The target is an N-acetyltransferase domain-containing protein from the Terrabacteria group, and the sequence shown may be just one domain of it.

Target sequence: MKIVYATESDYEYIRDRDHHILESLISTKIKQKEIFILRNADDSRIGWLRYGYFWDNTPFMNMIRINEKHRGNGVGKQVVLFWENDMKQKGFDLVMTSTLSNEDAQHFYRKLGYRDAGCLLLRNEPLEILFTKALL

The starting design is a minibinder of 78 residues: NITIASVRAKIAEIEALLATGKQNSNEKRNLERYLRGMQRLLAKLEAEGPSPELTQRGKDILELHEPKFEAAKEIAAQ

Modelled complex:
């Protein structure tokens, strides 16, 4: 598996699969290197990671998606740790993410050393848990 | 250009600005992140020599942090 920055050739892949980003922002995030594509050995796309910045200065992972048949075997952990190291090498000492309180992903993040840092109470949604992790 | 010399020069600039003490908490935090990124880059350049990967990492660090560094420098000069 390879993890690479998205390019404009990945625009339609993201547009058709990432339903949480405004379509008008996809090219901007590609240019800003805020989208990673996960590629199999045969260069096929198997998922993506999209992040941004909480308070405009703290990396926040907004989306990680791995195709169902490629889930397991530590792939999710490998991708998150890659992103954390990329942010660390760029000088960040804190990263963030979130997940819904009714999803098992919360346990995945806690095992990776993320700590509960608050919540969002949004209308007609389960409580969203905010997570932080100190890098080194 | 991303070279050992230019990265050392940037580190010295960031350290000098921090030494003025003319930052609020957010500005100080941003400068410390920039400094840390450049210090890690320098360590890699010294250990491994230059490479296209390390050049790109340096450009990414500059793109992320230089605008806030310049803003903090202008504020400190007031």
């Amino acid at each position: 598996m390879k993890i690479v920055y998205a390019t404009e050739s990945d625009y339609e892949y993201i547009r058709d699969r990432d339903h949480h980003i405004l379509e008008s922002l996809i090219s901007t995030k590609i240019k800003q290197k805020e989208i990673f594509i996960l590629r199999n050995a045969d260069d096929s796309r198997i998922g993506w990671l999209r992040y941004g910045y909480f308070w405009d200065n703290t990396p926040f992972m907004n989306m990680i998606r791995i195709n169902e048949k490629h889930r397991g075997n530590g792939v999710g952990k490998q991708v998150v740790l890659f992103w954390e190291n990329d942010m660390k090498q760029k000088g960040f000492d804190l990263v963030m993410t979130s997940t819904l309180s009714n999803e098992d992903a919360q346990h995945f993040y806690r095992k990776l050393g993320y700590r509960d840092a608050g919540c969002l109470l949004l209308r007609n949604e389960p409580l969203e848990i905010l997570f932080t992790k100190a890098l080194l | 250009n991303i070279t050992i010399a230019s990265v050392r020069a940037k580190i010295a600039e960031i350290e000098a600005l921090l030494a003025t003490g003319k930052q609020n908490s957010n500005e100080k935090r941003n400068l410390e992140r920039y400094l840390r990124g450049m210090q890690r880059l320098l360590a890699k350049l010294e250990a491994e020599g230059p490479s296209p990967e390390l050049t790109q990492r340096g450009k990414d660090i500059l793109e992320l942090h230089e605008p806030k560094f310049e803003a903090a420098k202008e504020i400190a000069a007031q």

Its second and third helices face the target where a helix (Lys88, Gln89, Lys90) runs into a loop (Gly91, Phe92, Asp93). From helix 2, the binder's Arg33 and Arg36 form salt bridges with Asp93, while Arg40 lies against Lys88. From helix 3, Arg57 hydrogen-bonds to Gln89, Asp60 pairs with the target's Lys33, and Ile61, Leu64 and His65 gather around Lys90.

All structures and outcomes here come from computational prediction, and none is a laboratory measurement. Each mutant carries one substitution in the binder and is compared with the best design so far.

Problem: Is the Asn26Gln mutant predicted to be a stronger or weaker binder than the starting design?

Solution: Neither; it is about on par. Asn26, on helix 2, has no stable contact with the target, and the longer glutamine only grazes the target's Asn57. The binder's Arg33 also settles against Asn57, but these changes seem too small to matter. Asn26 stays.

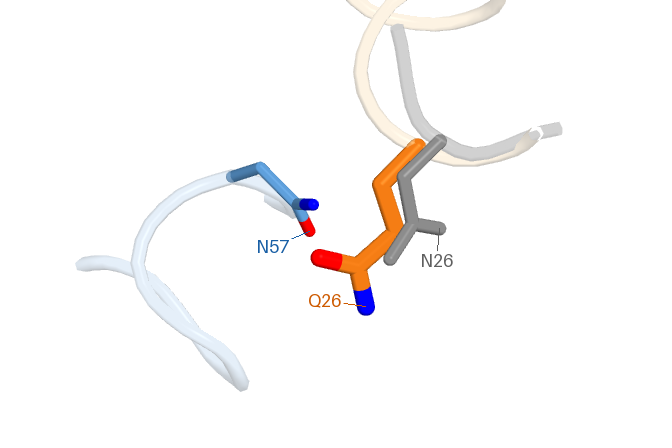
Asn26Gln near the target's Asn57, with the old side chain in gray, the new one in orange and target residues in blue. The close-ups each come from a single predicted structure, whose polar contacts are dashed; the text follows the consensus of the predictions, so the two can differ.

Problem: Comment on whether Asp60Gln, in helix 3, favours or disfavours predicted binding.

Solution: It does neither. Asp60 forms a salt bridge with the target's Lys33 and rests against Lys90. Glutamine gives up the charge pair but touches both lysines and hydrogen-bonds to Tyr5 and Lys90, while the binder's Leu64 reaches the target's Tyr53. The gains plausibly offset the loss, and Asp60 is retained.

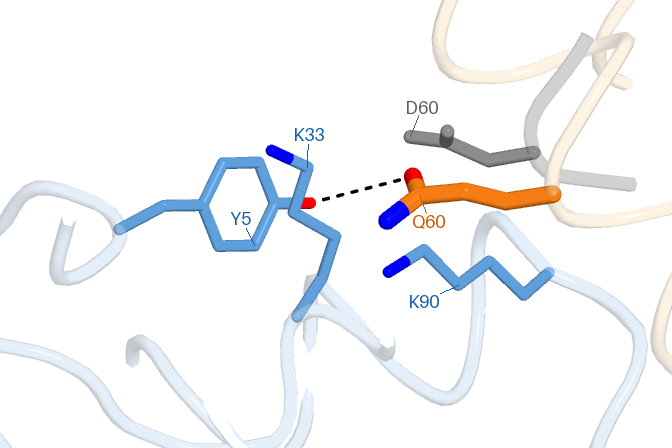
Asp60Gln with the target's Tyr5, Lys33 and Lys90.

Problem: How is modelled binding affected by Leu64Ile?

Solution: Positively. Leucine at this helix 3 position lies against the target's Lys90, whereas isoleucine touches Phe92 as well. Hydrogen bonds also appear along helix 2, from the binder's Asn26 and Asn30 to the target's Asn57, and from Arg33 to the target's Thr58. Branching closer to the backbone may suit this nonpolar patch and seat the whole binder better. Leu64Ile is carried forward.

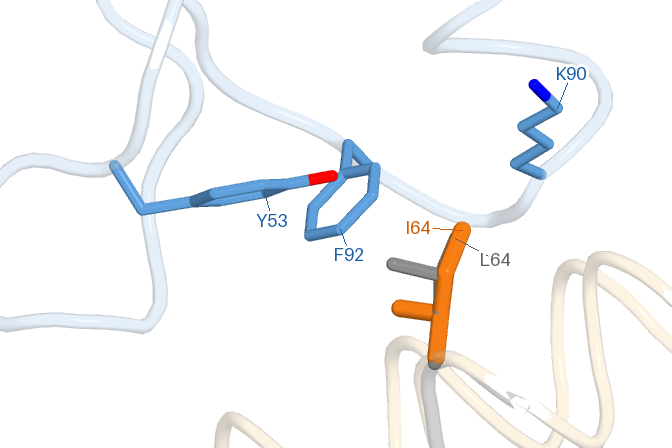
Leu64Ile with the target's Tyr53, Lys90 and Phe92.

Problem: What is the net effect on predicted binding when the best design so far acquires His65Tyr?

Solution: A net loss. Like histidine, tyrosine at this helix 3 position hydrogen-bonds to the backbone of the target's Lys90 and leans on Phe92. However, the newly gained hydrogen bonds from helix 2 to the target's Asn57 and Thr58 disappear, suggesting that the larger ring shifts the binder. His65 stays.

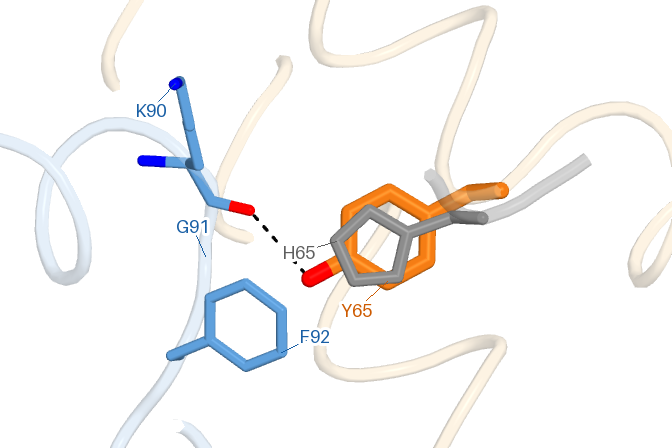
His65Tyr with the target's Lys90, Gly91 and Phe92.

Problem: Characterise the effect of Arg57Tyr on computed binding.

Solution: Unfavourable: binding is predicted to suffer. The binder's Arg57, on helix 3, lies along the target's Gln89 and hydrogen-bonds to it. Tyrosine also lies against Gln89 and bonds to its backbone. The contacts do not clearly explain the loss, though a rigid ring may fit less well than a flexible polar chain. Arg57 is kept.

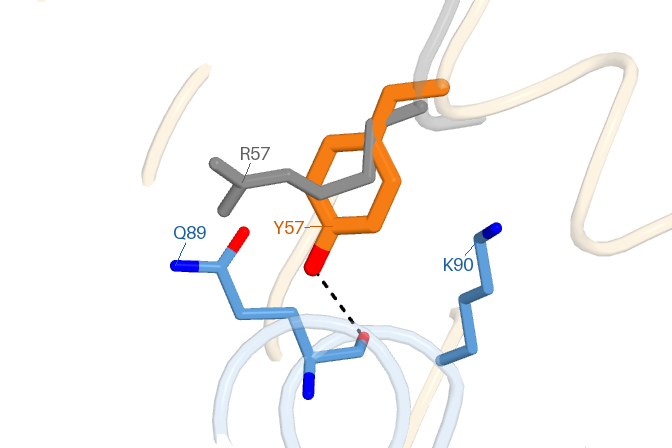
Arg57Tyr with the target's Gln89 and Lys90.

Problem: If the best design so far acquires Gly37Leu, which way is binding expected to move?

Solution: Sharply downward, most likely. Gly37, on helix 2, just brushes the target's Gln89, Lys90 and Gly91. With leucine, the prediction finds no reliable bound arrangement, so there are no new contacts to interpret. Glycine's lack of a side chain probably lets the helix approach closely, leaving no room for leucine. Gly37 remains.

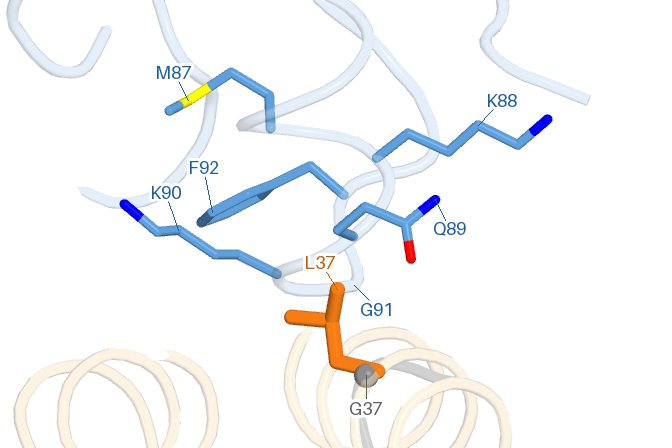
Gly37Leu laid onto the earlier design's pose, beside target residues Met87 through Phe92.

Problem: Is the Arg40Ile mutant predicted to bind more strongly or more weakly than the best design so far?

Solution: More strongly. Arg40, on helix 2, hydrogen-bonds to the backbone of the target's Lys88, but also puts a positive charge beside that lysine's own. Isoleucine fits against Lys88 and Gln89 without a charge, which probably explains the gain.

The binder's Arg36 rearranges too, giving up its Asp93 salt bridge and Gly91 backbone bond, moving near Lys88 and bonding to the backbone of the target's Leu135. Arg40Ile joins Leu64Ile in the best design so far.

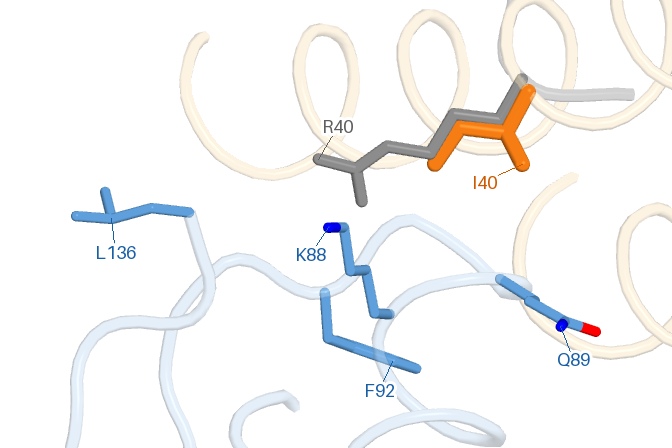
Arg40Ile with the target's Lys88, Gln89, Phe92 and Leu136.

Problem: Comment on whether Lys44Met favours or disfavours modelled binding.

Solution: It does neither. Lys44, further along helix 2, only skims the target's Gln89, and methionine makes no lasting contact. The binder's Arg36 also stops resting on Asp93, with no evident cost. Position 44 appears peripheral, and the lysine stays.

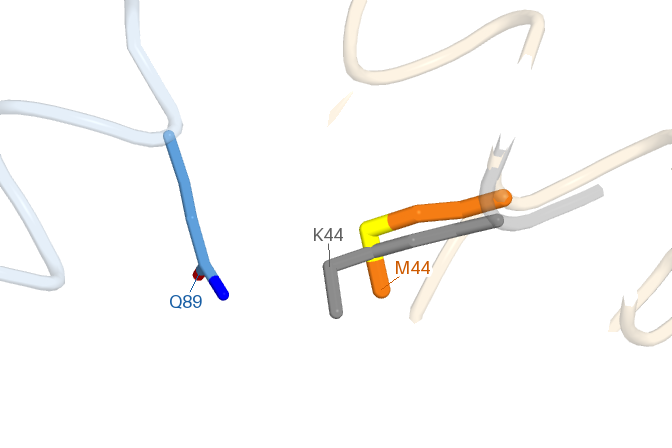
Lys44Met near the target's Gln89.

Problem: How is predicted binding affected by Arg36Trp?

Solution: Very negatively. Arg36, on helix 2, lies across the target's Gly91 and Asp93 and hydrogen-bonds to the Leu135 backbone. Tryptophan spreads over Lys88, Gly91, Phe92 and Asp93 but loses that bond, and the binder's Arg33 comes away from Phe92. Broader contact apparently cannot replace arginine's reach, charge and hydrogen bonding. Arg36 is retained.

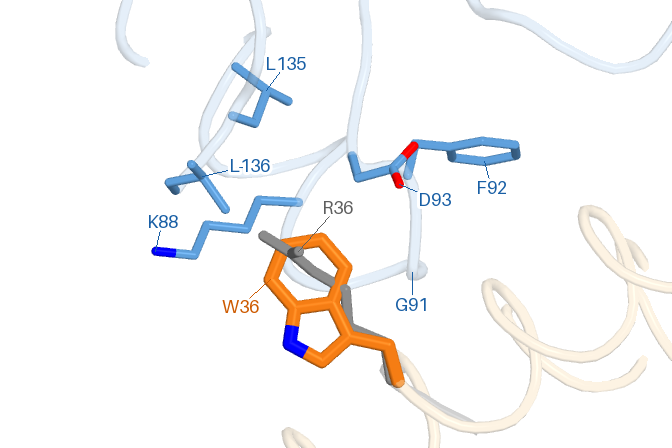
Arg36Trp with the target's Lys88, Gly91, Phe92, Asp93 and Leu135.

Problem: What is the net effect of Arg36Tyr on computed binding?

Solution: A large net loss. Tyrosine touches the target's Lys88 and Gly91 but keeps neither arginine's contact with Asp93 nor its bond to Leu135. Again the binder's Arg33 loses touch with Phe92, so an aromatic ring here may also disturb the neighbouring helical turn. Arg36 stays.

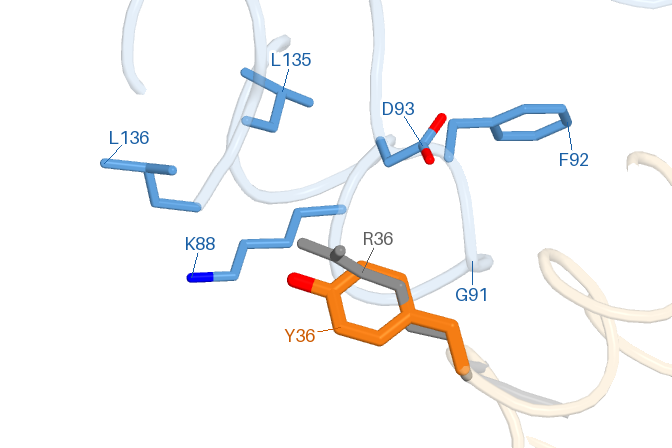
Arg36Tyr with the target's Lys88, Gly91, Phe92, Asp93 and Leu135.

Problem: Characterise the effect of Arg57Gln on predicted binding.

Solution: Neutral: predicted binding is essentially unaltered. Glutamine hydrogen-bonds to the backbone of the target's Gln89 without lying along the residue as arginine does, and the binder's Lys44 gains its own bond to Gln89. Taken with the tyrosine mutant, this suggests that a flexible polar chain matters more here than charge. Arg57 remains.

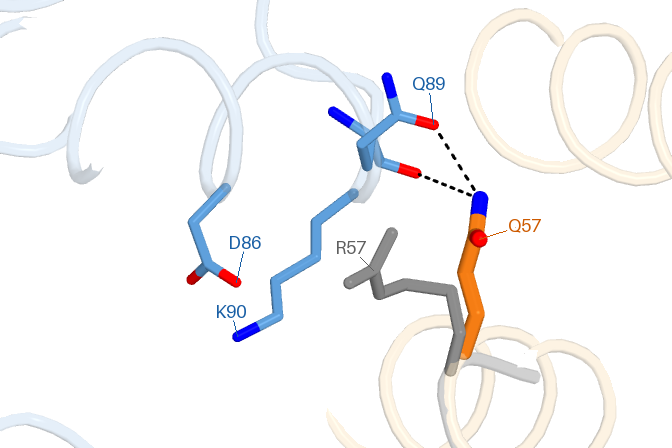
Arg57Gln with the target's Asp86, Gln89 and Lys90.

Problem: If the best design so far acquires Asp60Ser, which way is binding expected to move?

Solution: Downward, most likely. Aspartate touches the target's Lys33 and Lys90 and forms a salt bridge with Lys33. The shorter serine scarcely reaches either lysine or Tyr5. Glutamine also loses the salt bridge but supplies hydrogen bonds instead, so the trouble with serine is probably that it offers nothing in exchange. Asp60 is kept.

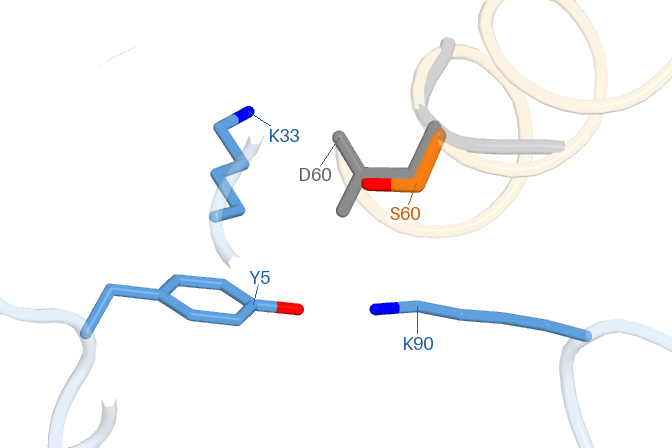
Asp60Ser with the target's Tyr5, Lys33 and Lys90.

Problem: Is the Ile61Leu mutant predicted to be a stronger or weaker binder than the best design so far?

Solution: Weaker. Either side chain, projecting from helix 3, rests on the target's Lys90, but with leucine the binder's Ile40 loses contact with Gln89. The position of the branch may influence how the two helices sit together on the target. Ile61 stays.

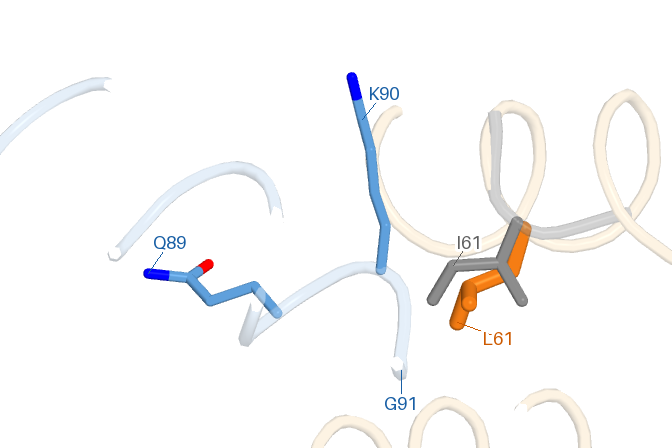
Ile61Leu with the target's Gln89, Lys90 and Gly91.

Problem: Comment on whether Arg33Tyr favours or disfavours computed binding.

Solution: It does neither. The binder's Arg33 hydrogen-bonds to the backbone of the target's Asn57, pairs with Asp93 and covers Gly91 and Phe92. Tyrosine keeps only the contact with Gly91 and Phe92, which suggests that arginine's polar interactions bring little net benefit here. The substitution is not adopted.

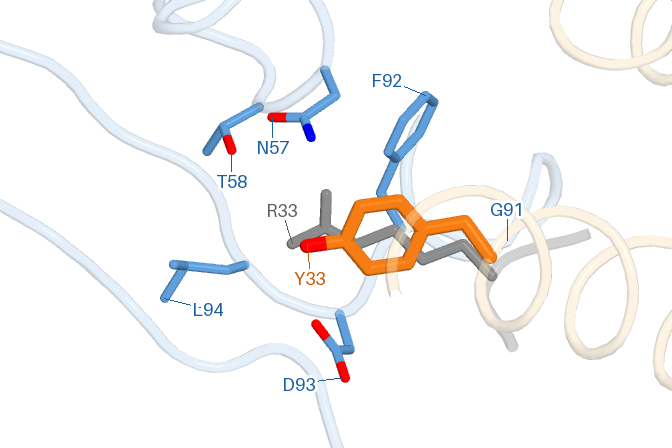
Arg33Tyr with the target's Asn57, Gly91, Phe92 and Asp93.

Problem: How is modelled binding affected by Arg36Glu?

Solution: Very negatively. Glutamate turns arginine's like-charge encounter with the target's Lys88 into a salt bridge and still touches Gly91. Yet it loses the Asp93 contact and Leu135 backbone bond, and brings negative charge near an acidic residue. As with both aromatic mutants, the likely cost is losing arginine's long, positive, hydrogen-donating side chain. Arg36 remains.

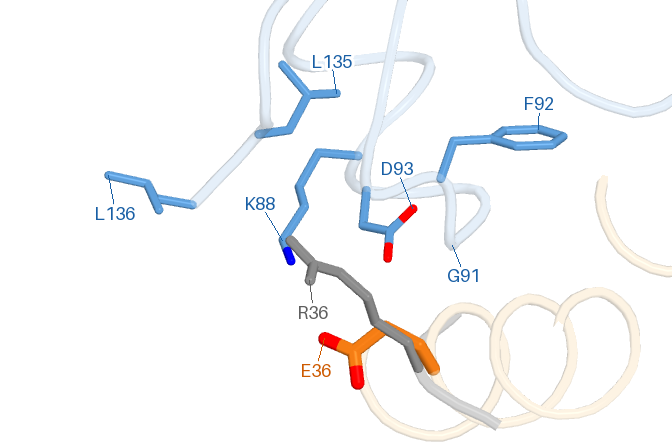
Arg36Glu with the target's Lys88, Gly91, Asp93 and Leu135.

Problem: What is the net effect of Gln56His on predicted binding?

Solution: No net effect. The binder's Gln56, on helix 3, makes only glancing contact with the target's Lys33, and histidine makes no consistent contact. There seems to be little to lose in this exchange, and Gln56 stays.

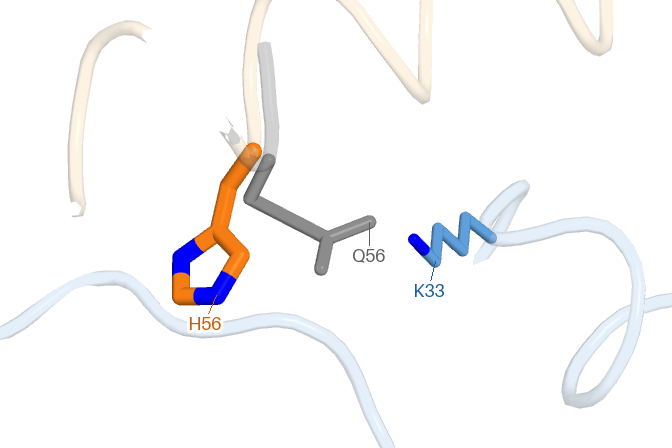
Gln56His near the target's Lys33.

Problem: Characterise the effect of Arg33Asn on computed binding.

Solution: Favourable: binding is predicted to improve. Like tyrosine, asparagine keeps contact with the target's Gly91 and Phe92 while giving up the links to Asn57 and Asp93. This time, though, the binder's neighbouring arginines respond. Arg29 forms a salt bridge with Asp93, and Arg36 leaves Lys88 and Leu135 to recover its own Asp93 salt bridge and Gly91 backbone bond.

A small neutral residue plausibly gives them room that arginine and tyrosine do not. Arg33Asn is carried forward.

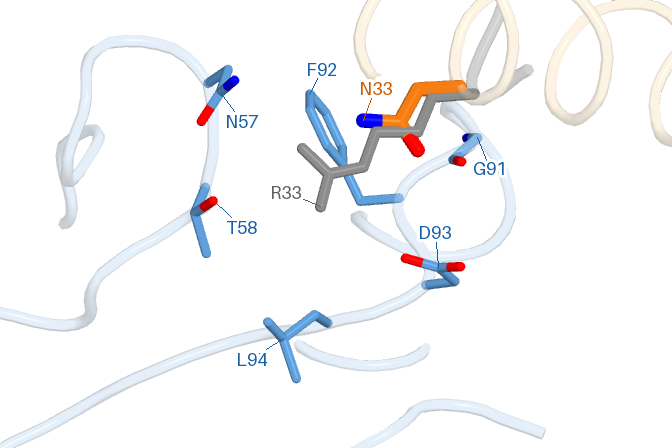
Arg33Asn with the target's Asn57, Gly91, Phe92 and Asp93.

Problem: If the best design so far acquires Gln56Trp, which way is binding expected to move?

Solution: Steeply downward, most likely. Glutamine merely skirts the target's Lys33, yet with tryptophan no trustworthy bound arrangement emerges. Since histidine is tolerated, the larger ring system may be too bulky, although there are no contacts to confirm this. Gln56 is retained.

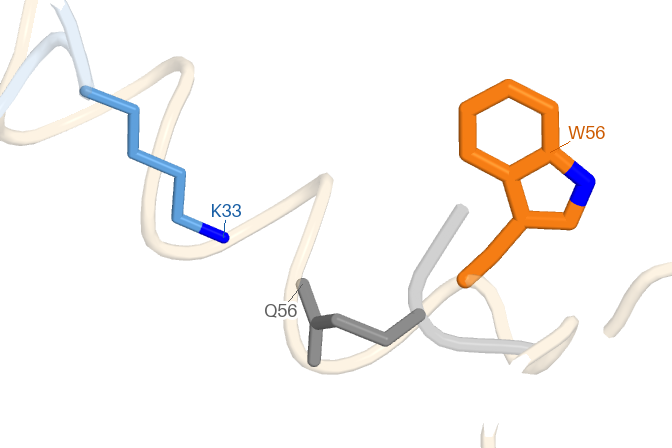
Gln56Trp laid onto the earlier design's pose, near the target's Lys33.

The best design overall combines Leu64Ile, Arg40Ile and Arg33Asn. It is predicted to bind far better than the starting design, and its interface is modelled with confidence.

Final sequence: NITIASVRAKIAEIEALLATGKQNSNEKRNLENYLRGMQILLAKLEAEGPSPELTQRGKDILEIHEPKFEAAKEIAAQ

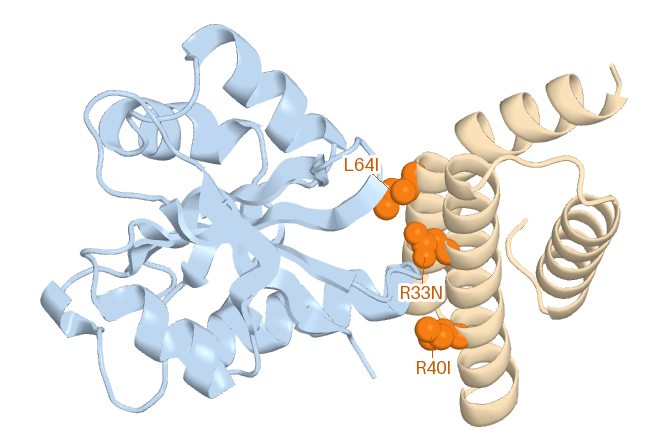
The whole final complex, with the target in pale blue, the binder in pale orange and side chains that differ from the start as orange spheres.

The predictions favour a binder that closely follows the target from Lys88 to Asp93. On helix 2, they favour arginine at position 36, bonding to the Gly91 backbone and joining Arg29 in pairing with Asp93. Between these arginines, a small neutral asparagine at 33 covers Gly91 and Phe92. Glycine at 37 appears to allow a close approach, and uncharged isoleucine at 40 suits Lys88 and Gln89. The binder's Asn26 and Asn30 add hydrogen bonds to the target's Asn57.

On helix 3, the predictions favour isoleucine over leucine at both 61 and 64, against Lys90, with His65 bonding to that residue's backbone and touching Phe92. Position 57 suits a flexible polar chain, arginine or glutamine, directed at Gln89. Position 60 suits aspartate or glutamine, either of which reaches the target's Lys33. The binder's Lys68 extends the interface to the backbone of the target's Asp56.

The predictions argue most strongly against aromatic or acidic residues at 36 and against bulk such as leucine at 37 or tryptophan at 56, even though those last positions hardly touch the target. They also disfavour tyrosine at 57 or 65, a side chain as short as serine at 60, and arginine at 40 beside the target's positively charged Lys88.